User: A tryptophan sits in the helical site near the C-terminal end of this target, the Homologous-pairing protein 2 winged helix domain-containing protein from Pentatominae. The binder is an 89-residue helical minibinder.

Target sequence: MCSEAVLKYLQSTNRPYSVNDIFQNLHNAFSKNVIQKSLDELAEKGSIKEKVYGKQKIYCVIQTTEDVGNEDELFELNELIEKKSKEAHQLDQEIKLLELKLKELQSQPTTQQAEADNERLRKSNALLKDKLNQLRKGVSIISKEEWKKKEEELNKVTKECKKRSRWLKDMTDAVLENYNSSKNQLYDEIGIEM

Starting design: SYKKKVEYEIKLLKAFIPILFELIPQKAREFREAIESGDPERIERARRQLTVVQLLLPLSIMMYTKLKRGEPIDEEEVEGYLAMIRANS

Co-folded model of the target and the binder:
């Protein structure tokens, strides 16, 4: 019970701690003597590492040789990735719920908005029907005004695309600036090609 | 192609969200440590870094949601976020 709590605390933090640190961080749930016995048992089993600096004893999760230490770092990274994947899944579910609420709000326009939307749609339908009749007569219906509108839409989409690319570049730069782990790990996680 | 570009942008924003959820408590801890150090330059730098990450999360979620739905993004809202991020960078 105490040994299990101490081991889980050391595994979750992956930091070196003294008996006093562990005692404080477990909110005095166990006496120092019980915690010390648990640490001695865990160290004897090889579940944790004890390091002695003069009279002070420090405990941490086993940091193996360079090769075995790399395996421990990969294991911890994989567990973090799995945890974050579950959190991302929860965020996706929350986003879906927010999208549903937004859709409900958008599907219930005010009476004035609904009337304006209906009038706009009726005018659009009449224009489309007229264009369809002209197509049936085998006449080209692409007017200079329709061409100009399509060109303006293309220009608008192009500007929006460039602006969004700039925004995402600025956001990526800000994330990278604050990411304190390996830059290689960040690029792997987000799939940015170099 | 435009559709492939949007798909890439959606993937990028989706990846930012869990990273930002990890960074916020990390920067909050660094800010508390900076306060304990008493170094005013360290304190201000840590405060700015925490603020930037706290702004990036809602911005990423909003842009992800809008792009996923094919909805237009409010330029003024995005530029407002980025201006505040820039001021704290």
């Amino acid at each position: 019970m105490c040994s299990e709590a101490v081991l889980k605390y050391l595994q979750s933090t992956n930091r070196p701690y003294s008996v006093n640190d562990i005692f404080q961080n477990l909110h005095n749930a166990f006496s120092k003597n019980v915690i010390q016995k648990s640490l001695d048992e865990l160290a004897e089993k090889g579940s944790i590492k004890e390091k002695v600096y003069g009279k002070q004893k420090i405990y941490c999760v086993i940091q193996t040789t360079e090769d075995v230490g790399n395996e421990d770092e990969l294991f911890e990274l994989n567990e973090l990735i799995e945890k974050k994947s579950k959190e991302a899944h929860q965020l996706d579910q929350e986003i879906k719920l927010l999208e549903l609420k937004l859709k409900e709000l958008q599907s219930q326009p005010t009476t004035q908005q609904a009337e304006a939307d209906n009038e706009r749609l009726r005018k659009s339908n009449a224009l489309l029907k007229d264009k369809l009749n002209q197509l049936r007569k085998g006449v080209s219906i692409i007017s200079k005004e329709e061409w100009k509108k399509k060109e303006e839409e293309l220009n608008k989409v192009t500007k929006e695309c460039k602006k969004r690319s700039r925004w995402l570049k600025d956001m990526t730069d800000a994330v990278l600036e604050n990411y304190n782990s390996s830059k290689n790990q960040l690029y792997d996680e987000i799939g940015i090609e170099m | 192609s435009y559709k492939k570009k949007v798909e890439y942008e959606i993937k990028l924003l989706k990846a930012f969200i869990p990273i930002l959820f990890e960074l916020i408590p990390q920067k909050a801890r660094e800010f508390r440590e900076a306060i304990e150090s008493g170094d005013p330059e360290r304190i201000e730098r840590a405060r700015r870094q925490l603020t930037v990450v706290q702004l990036l999360l809602p911005l990423s979620i909003m842009m992800y949601t809008k792009l996923k739905r094919g909805e237009p993004i409010d330029e003024e809202e995005v530029e407002g976020y980025l201006a505040m991020i820039r001021a704290n960078s």

How do they meet?

Advisor: All structures and binding effects here are a model's informed guesses, not measurements. The target's Trp167 lies against the binder's second and third helices, while the first helix runs past the target's Leu168, Val175 and Ile190. Changes are always in the binder, and residues numbered above 89 are the target's.

User: Leu82 rests on Trp167, and Ser89 grazes Glu177. Assume Leu82→Phe and Ser89→His are introduced. Is binding predicted to drop?

Advisor: No, it's predicted to stay about level, so the start remains the running best. Phe82 adds contacts with Asp170 and Met171, while His89 has no steady partner. The pose shifts and Leu56 loses Val175, perhaps offsetting the gain.

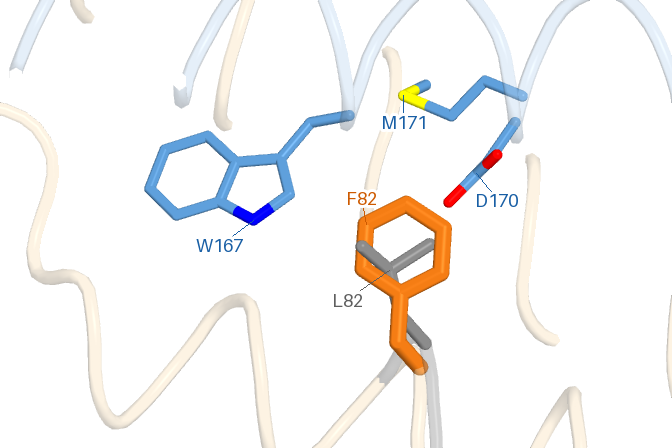
Leu82→Phe beside Trp167, Asp170 and Met171, with the old side chain in gray overlaid on the new pose, the new one orange and target residues blue. Each close-up shows one of several predicted models, with close polar atoms joined by dashes; the description keeps to bonds found in a majority of the models.

User: Met63 touches Trp167, Leu168 and Met171. Glu75 touches Trp167 and forms a salt bridge with Lys163. Do Met63→Pro and Glu75→Tyr strengthen binding?

Advisor: No, predicted binding gets far weaker, with no reliable pose. Proline probably disrupts the second helix, and tyrosine cannot replace the salt bridge.

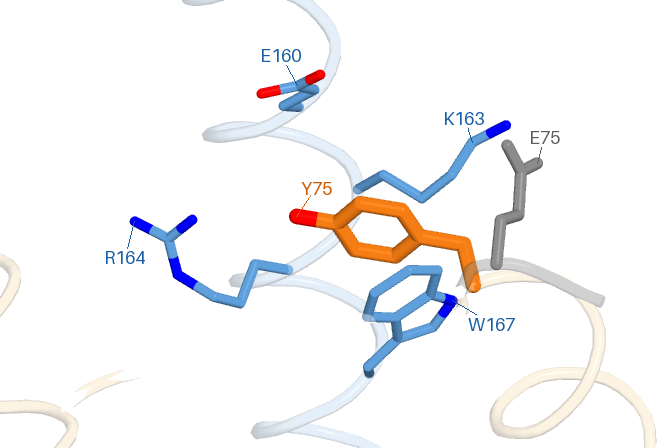
Glu75→Tyr overlaid on the earlier pose, near Glu160, Lys163, Arg164 and Trp167.

User: Gln49 brushes Asn178, and Leu56 sits against Met171, Ala174 and Val175. How would you classify Gln49→Ala with Leu56→Phe?

Advisor: Affinity-reducing, by prediction. Ala49 still brushes Asn178, but Phe56 misses Val175, and Val53 leaves Asn178 as the binder shifts. The ring may fit this spot poorly.

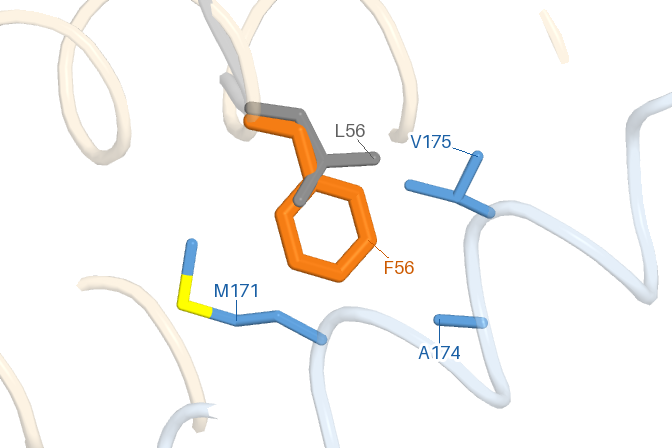
Leu56→Phe in the new pose, beside Met171, Ala174 and Val175.

User: Val53 contacts Asn178, and Leu67 contacts Arg164. Does the Val53→Gln, Leu67→Pro variant hold on more tightly?

Advisor: Seemingly not; its predicted grip loosens and its placement is uncertain. Proline lacks the backbone hydrogen a helix needs, making it a plausible cause.

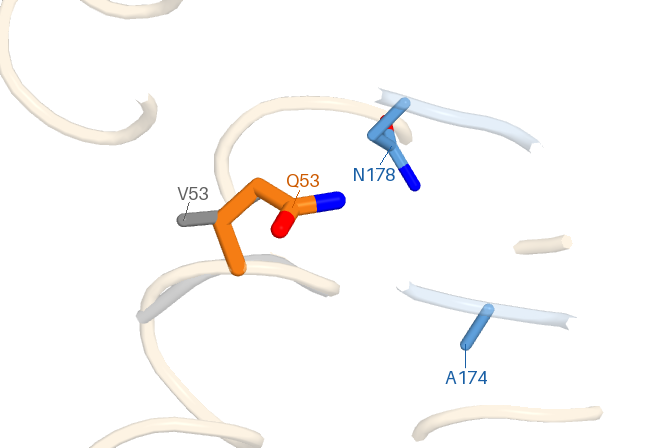
Val53→Gln overlaid on the earlier pose, near Ala174 and Asn178.

User: Ile17 has no steady partner, Ile19 touches Tyr179, Val52 grazes Ala174 and Asn178, and Met63 meets Trp167, Leu168 and Met171. What is expected of Ile17→Val, Ile19→Tyr, Val52→Ile and Met63→Trp?

Advisor: Binding is likely much impaired relative to the running best, and no dependable pose emerges. Large rings at 19 and 63 could crowd the interface, though no change is tested alone.

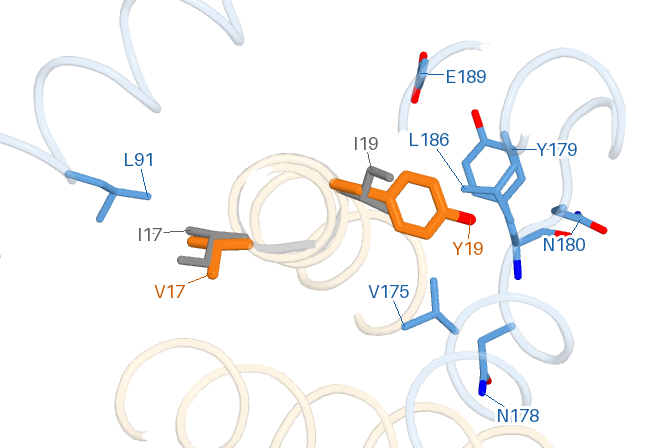
Ile19→Tyr and Ile17→Val overlaid on the earlier pose, with nearby target residues including Val175, Tyr179 and Leu186.

User: Glu22 makes no lasting contact, while Glu79 touches and hydrogen-bonds to Trp167. With Glu22→Leu and Glu79→Ser, is binding predicted to drop?

Advisor: No, it's predicted to stay level, and the running best stands. The pose shifts, and neither new residue holds the target steadily. The hydrogen bond seems dispensable, perhaps because other side chains still surround Trp167.

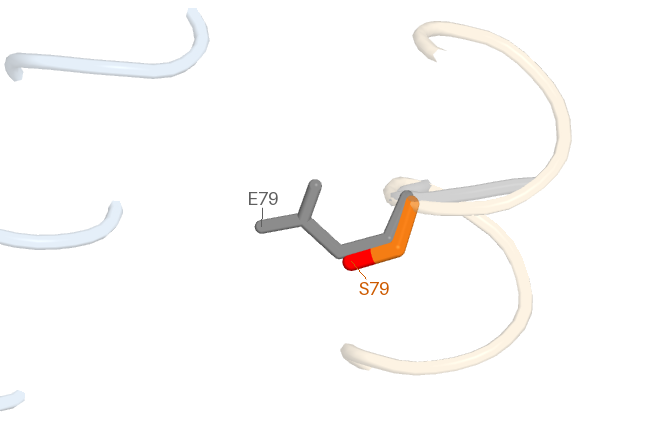
Glu79→Ser in the new pose, with no target residue close enough to draw.

User: Ile17 and Glu71 lack steady contacts, Leu67 lies on Arg164, and Ser89 skims Glu177. Do Ile17→Phe, Leu67→Asp, Glu71→Tyr and Ser89→Tyr strengthen the hold?

Advisor: No, modelled binding weakens greatly, leaving no trustworthy pose. Aspartate might seem suited to arginine, but it is short and a poor helix former, so it may sacrifice leucine's packing. The other changes could also contribute.

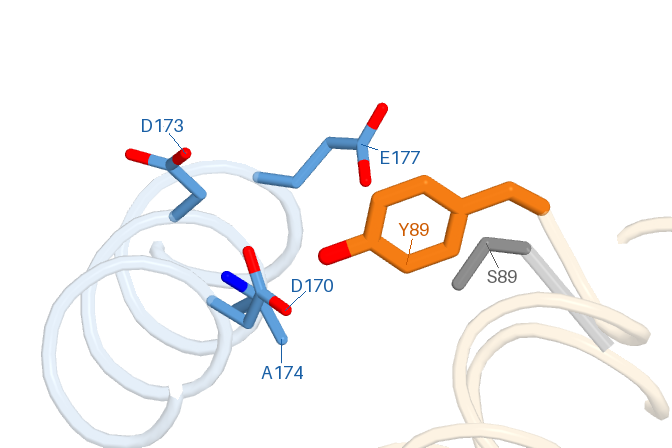
Ser89→Tyr overlaid on the earlier pose, near Asp170, Asp173, Ala174 and Glu177.

User: Gln49 brushes Asn178, Glu71 is unengaged, and Met63 and Leu82 both touch Trp167, with Met63 also reaching Leu168 and Met171. Classify Gln49→Arg, Met63→Val, Glu71→Arg and Leu82→Tyr together.

Advisor: Predicted to be affinity-reducing, with an unresolved pose. A ring at 82 is tolerated in the phenylalanine variant, so suspicion leans toward valine, which lacks methionine's reach.

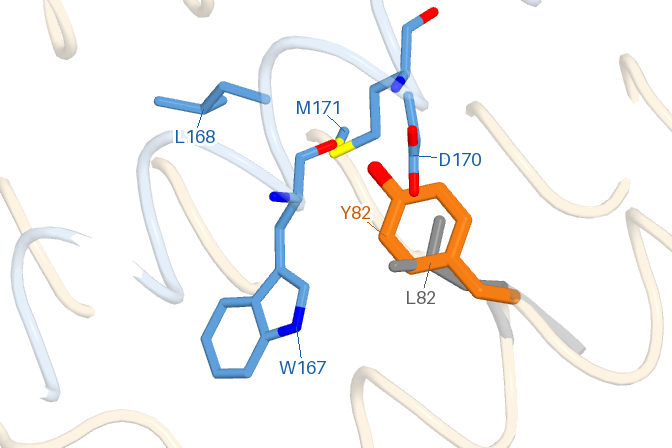
Leu82→Tyr overlaid on the earlier pose, near Trp167, Leu168, Asp170 and Met171.

User: Leu12 touches Leu168 and Ile192, Leu13 touches Leu168, Ala15 meets Ile190, and Leu23 meets Asn178. Do Leu12→His, Leu13→Ile, Ala15→Ile and Leu23→Thr give a tighter grip?

Advisor: Seemingly not; the modelled grip loosens. His12 adds Ile190 and a hydrogen bond to Thr172, and both isoleucines keep the old partners. But Thr23 only skims Asn178, and the shifted pose separates Tyr2 from Val157, and Glu9 and Met63 from Leu168. That lost packing may outweigh the new bond.

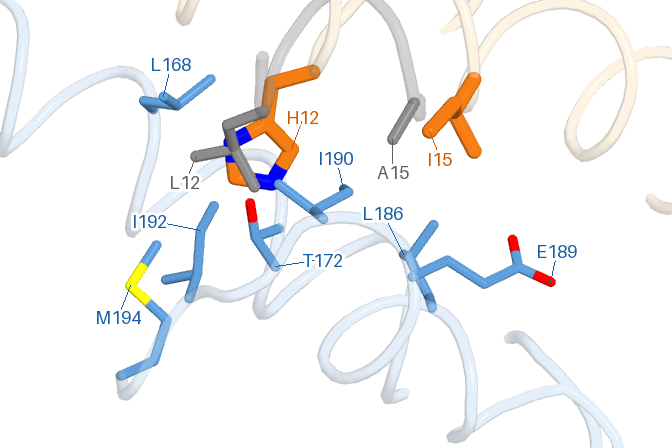
Leu12→His and Ala15→Ile, with target residues including Leu168, Thr172, Ile190 and Ile192.

User: Leu20 lightly touches Val175, and Leu67 rests on Arg164. Report the expected outcome of Leu20→Asn with Leu67→Ala.

Advisor: Likely impaired. Asn20 still grazes Val175, but Ala67 no longer holds Arg164. As the pose moves, Leu13 gains Met171 and Met63 loses Leu168. Both changes remove nonpolar surface, which may loosen the fit.

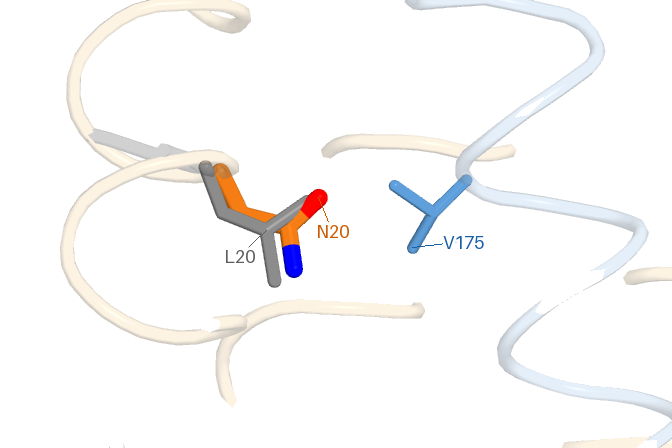
Leu20→Asn in the new pose, beside Val175.

User: Lys5 touches Cys161 and hydrogen-bonds to Ser165, Gln26 grazes Asn180, Arg29 has no steady partner, and Leu56 covers Met171, Ala174 and Val175. Assume Lys5→Ser, Gln26→Met, Arg29→Thr and Leu56→Gly. Does predicted binding drop?

Advisor: Yes, it drops, and the binder's position becomes uncertain. Glycine probably leaves the nonpolar patch uncovered and softens the helix, while serine may be too short for Ser165.

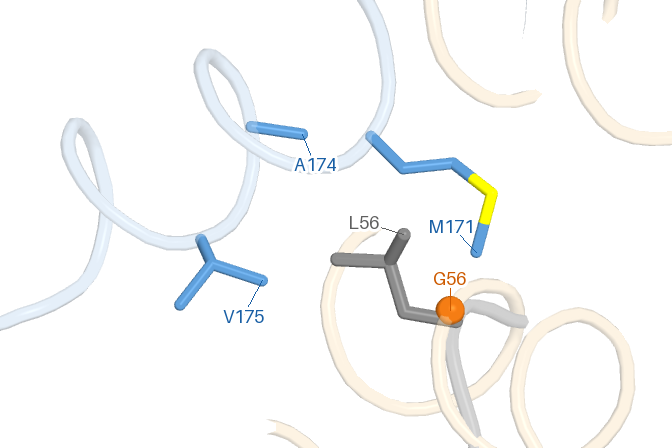
Leu56→Gly overlaid on the earlier pose, near Met171, Ala174 and Val175.

User: Glu9 lies against Arg164 and Leu168, forming a salt bridge with the arginine, while Lys14 has no stable contact. Do Glu9→Tyr and Lys14→Arg strengthen binding?

Advisor: No, computed binding gets weaker. Arg14 stays unengaged. Tyr9 keeps Leu168 and hydrogen-bonds to Ser165, but the salt bridge is gone. In the shifted pose, Lys5 loses Cys161 and Ser165, and Leu23 loses Asn178. Tyrosine seems to take over lysine's partner while abandoning a useful charge pair.

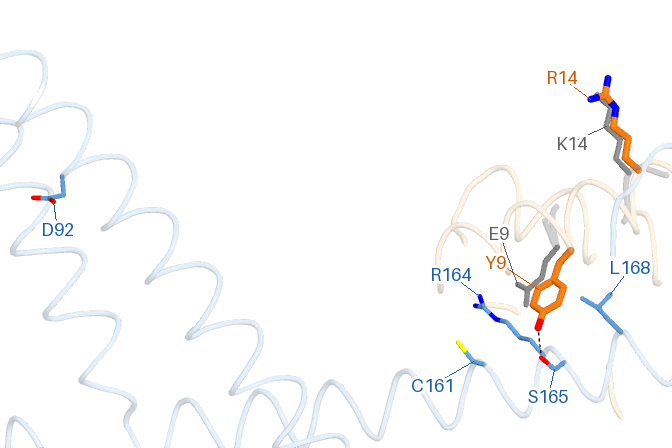
Glu9→Tyr and Lys14→Arg, with target residues including Cys161, Arg164, Ser165 and Leu168.

User: Phe16 spans Met171, Thr172 and Val175, and Leu67 touches Arg164. How does Phe16→Met with Leu67→Tyr classify?

Advisor: Affinity-reducing, according to the prediction. Tyr67 keeps Arg164, but Met16 retains only Met171. The binder moves, parting Leu23 from Asn178 and Met63 from Leu168. Losing Val175 may matter, although Tyr67 could equally be responsible.

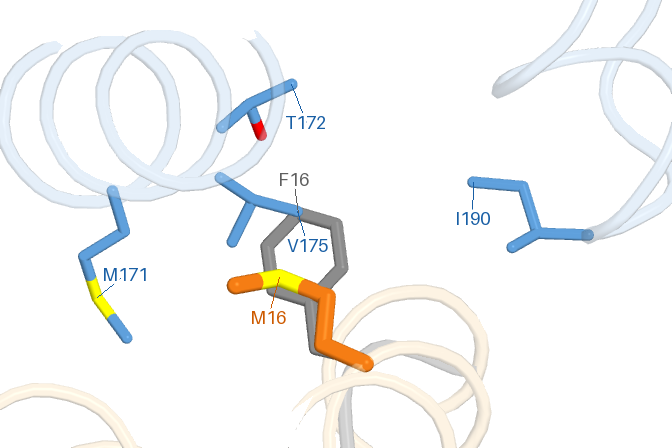
Phe16→Met, with Met171, Thr172, Val175 and Ile190.

User: Tyr8 grazes Ile192, Phe16 spans Met171, Thr172 and Val175, Ser60 grazes Met171, and Met84 has no steady partner. Does the variant with Tyr8→Asp, Phe16→Leu, Ser60→Thr and Met84→Gln hold on more tightly?

Advisor: Seemingly yes; predicted binding improves, and this becomes the running best. Asp8 settles against Ile192 and Thr60 against Met171, Leu16 keeps only Val175, and Gln84 stays unengaged. The pose shifts, bringing Lys11 to Ile192, Leu12 to Tyr187 and Ile19 to Val175, while Lys5 leaves Cys161 and Val53 leaves Asn178. Smaller side chains at 8 and 16 may let the first helix sit closer to the target's tail, but no single change can take the credit.

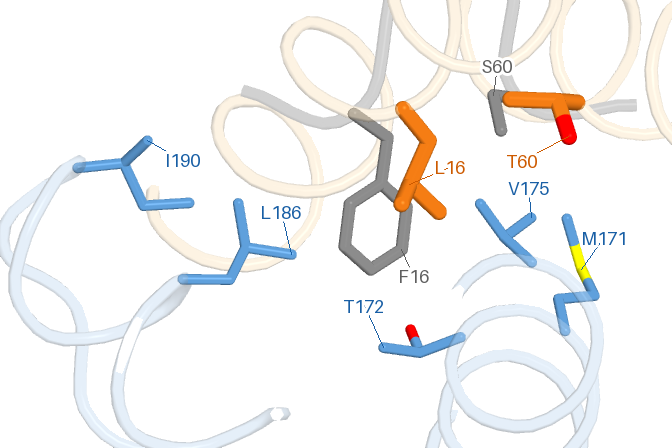
Phe16→Leu and Ser60→Thr, with Met171, Thr172, Val175, Leu186 and Ile190.

User: In this running best, Gln49 brushes Asn178, and Leu56, Leu59 and Met63 share Met171. Leu56 also reaches Ala174 and Val175, and Met63 reaches Trp167 and Leu168. What is expected of Gln49→Asn, Leu56→Ile, Leu59→Glu and Met63→Gln?

Advisor: Binding is likely far poorer, with no convincing pose. Placing a charge and an amide against a nonpolar surface probably costs favorable contact with water without supplying new partners.

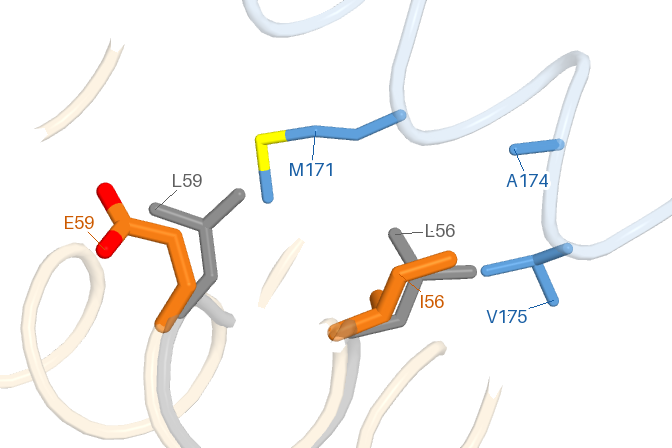
Leu56→Ile and Leu59→Glu overlaid on the earlier pose, near Met171, Ala174 and Val175.

User: Leu12 now nestles among Leu186, Tyr187, Ile190 and Ile192, and Leu56 still covers Met171, Ala174 and Val175. With Leu12→Tyr and Leu56→Gln, is binding predicted to drop?

Advisor: Yes, it's predicted to drop sharply, and no pose is reliable. Tyrosine may overfill the pocket, while glutamine puts a polar group on a greasy patch.

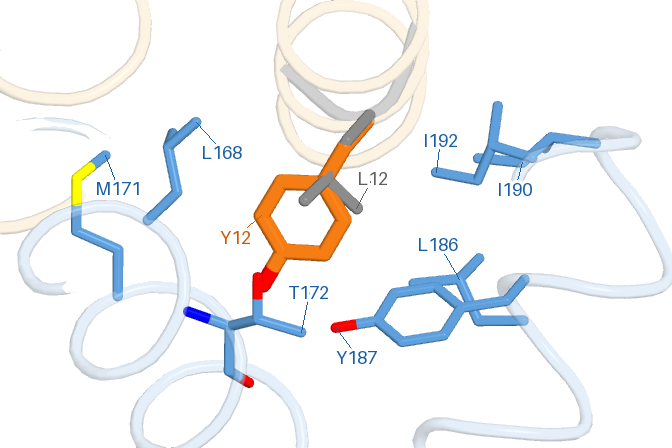
Leu12→Tyr overlaid on the earlier pose, with target residues including Leu186, Tyr187, Ile190 and Ile192.

User: Neither Pro18 nor Thr51 touches the target steadily. Do Pro18→Asp and Thr51→Ile strengthen binding?

Advisor: Yes, predicted binding strengthens, making this the running best. Neither new residue engages the target, though the pose shifts and Leu16 gains Thr172. Their contacts don't explain the result; removing a proline may steady the first helix.

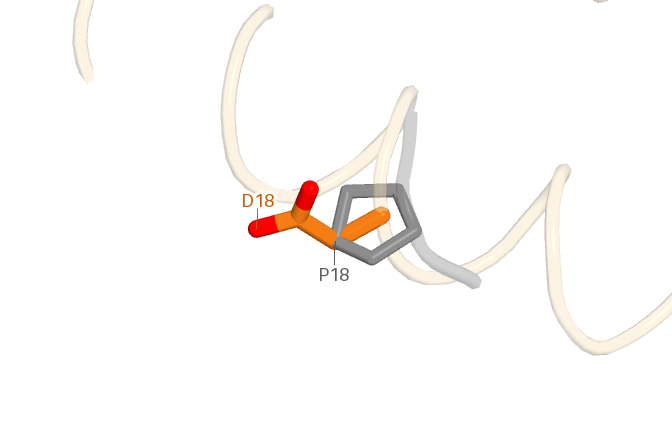
Pro18→Asp, with no target residue close enough to draw.

User: Which design is best overall?

Advisor: That last variant, which carries Tyr8→Asp, Phe16→Leu, Pro18→Asp, Thr51→Ile, Ser60→Thr and Met84→Gln. Its predicted binding is far better than the start's, and its interface is modelled with confidence.

Final design: SYKKKVEDEIKLLKALIDILFELIPQKAREFREAIESGDPERIERARRQLIVVQLLLPLTIMMYTKLKRGEPIDEEEVEGYLAQIRANS

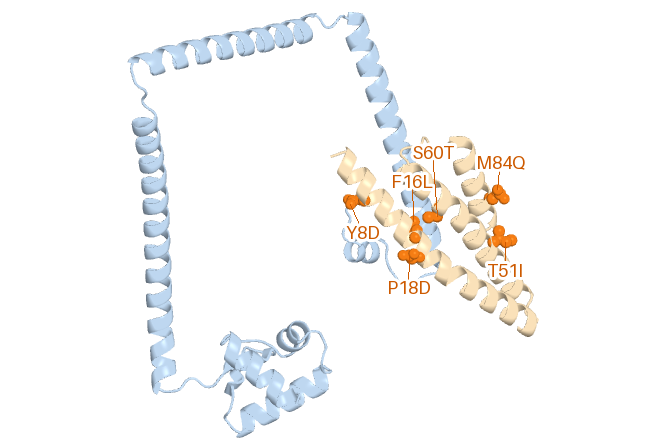
The final complex, with the target pale blue, the binder pale orange and side chains that differ from the start as orange spheres.

User: What does this target want from a binder?

Advisor: The predictions favor a continuous nonpolar face of mostly medium-sized side chains. Leu56, Leu59, Thr60 and Met63 cover the target's Met171 and its neighbors, while Met63, Ile73, Val78 and Leu82 surround Trp167. Leu16, Ile19 and Leu20 meet Val175. Leu12 fits among Tyr187, Ile190, Ile192 and Met194, with Ala15 beside Ile190, and Leu67 lies along Arg164.

At the edges, they favor acids at 9 and 75 paired with Arg164 and Lys163. The final model also has hydrogen bonds from Lys5 to Ser165, Asp8 to the backbone of Glu193, and Glu22 to Tyr179. Serine at 79 and phenylalanine at 82 appear tolerable.

The predictions argue against prolines within the helices, losing the salt bridges, and putting bulky rings or polar groups at 12, 56 or 63. Every variant altering Leu12, Leu56, Met63 or Leu67 fares worse, though always alongside other changes, so the case for keeping each is an inference.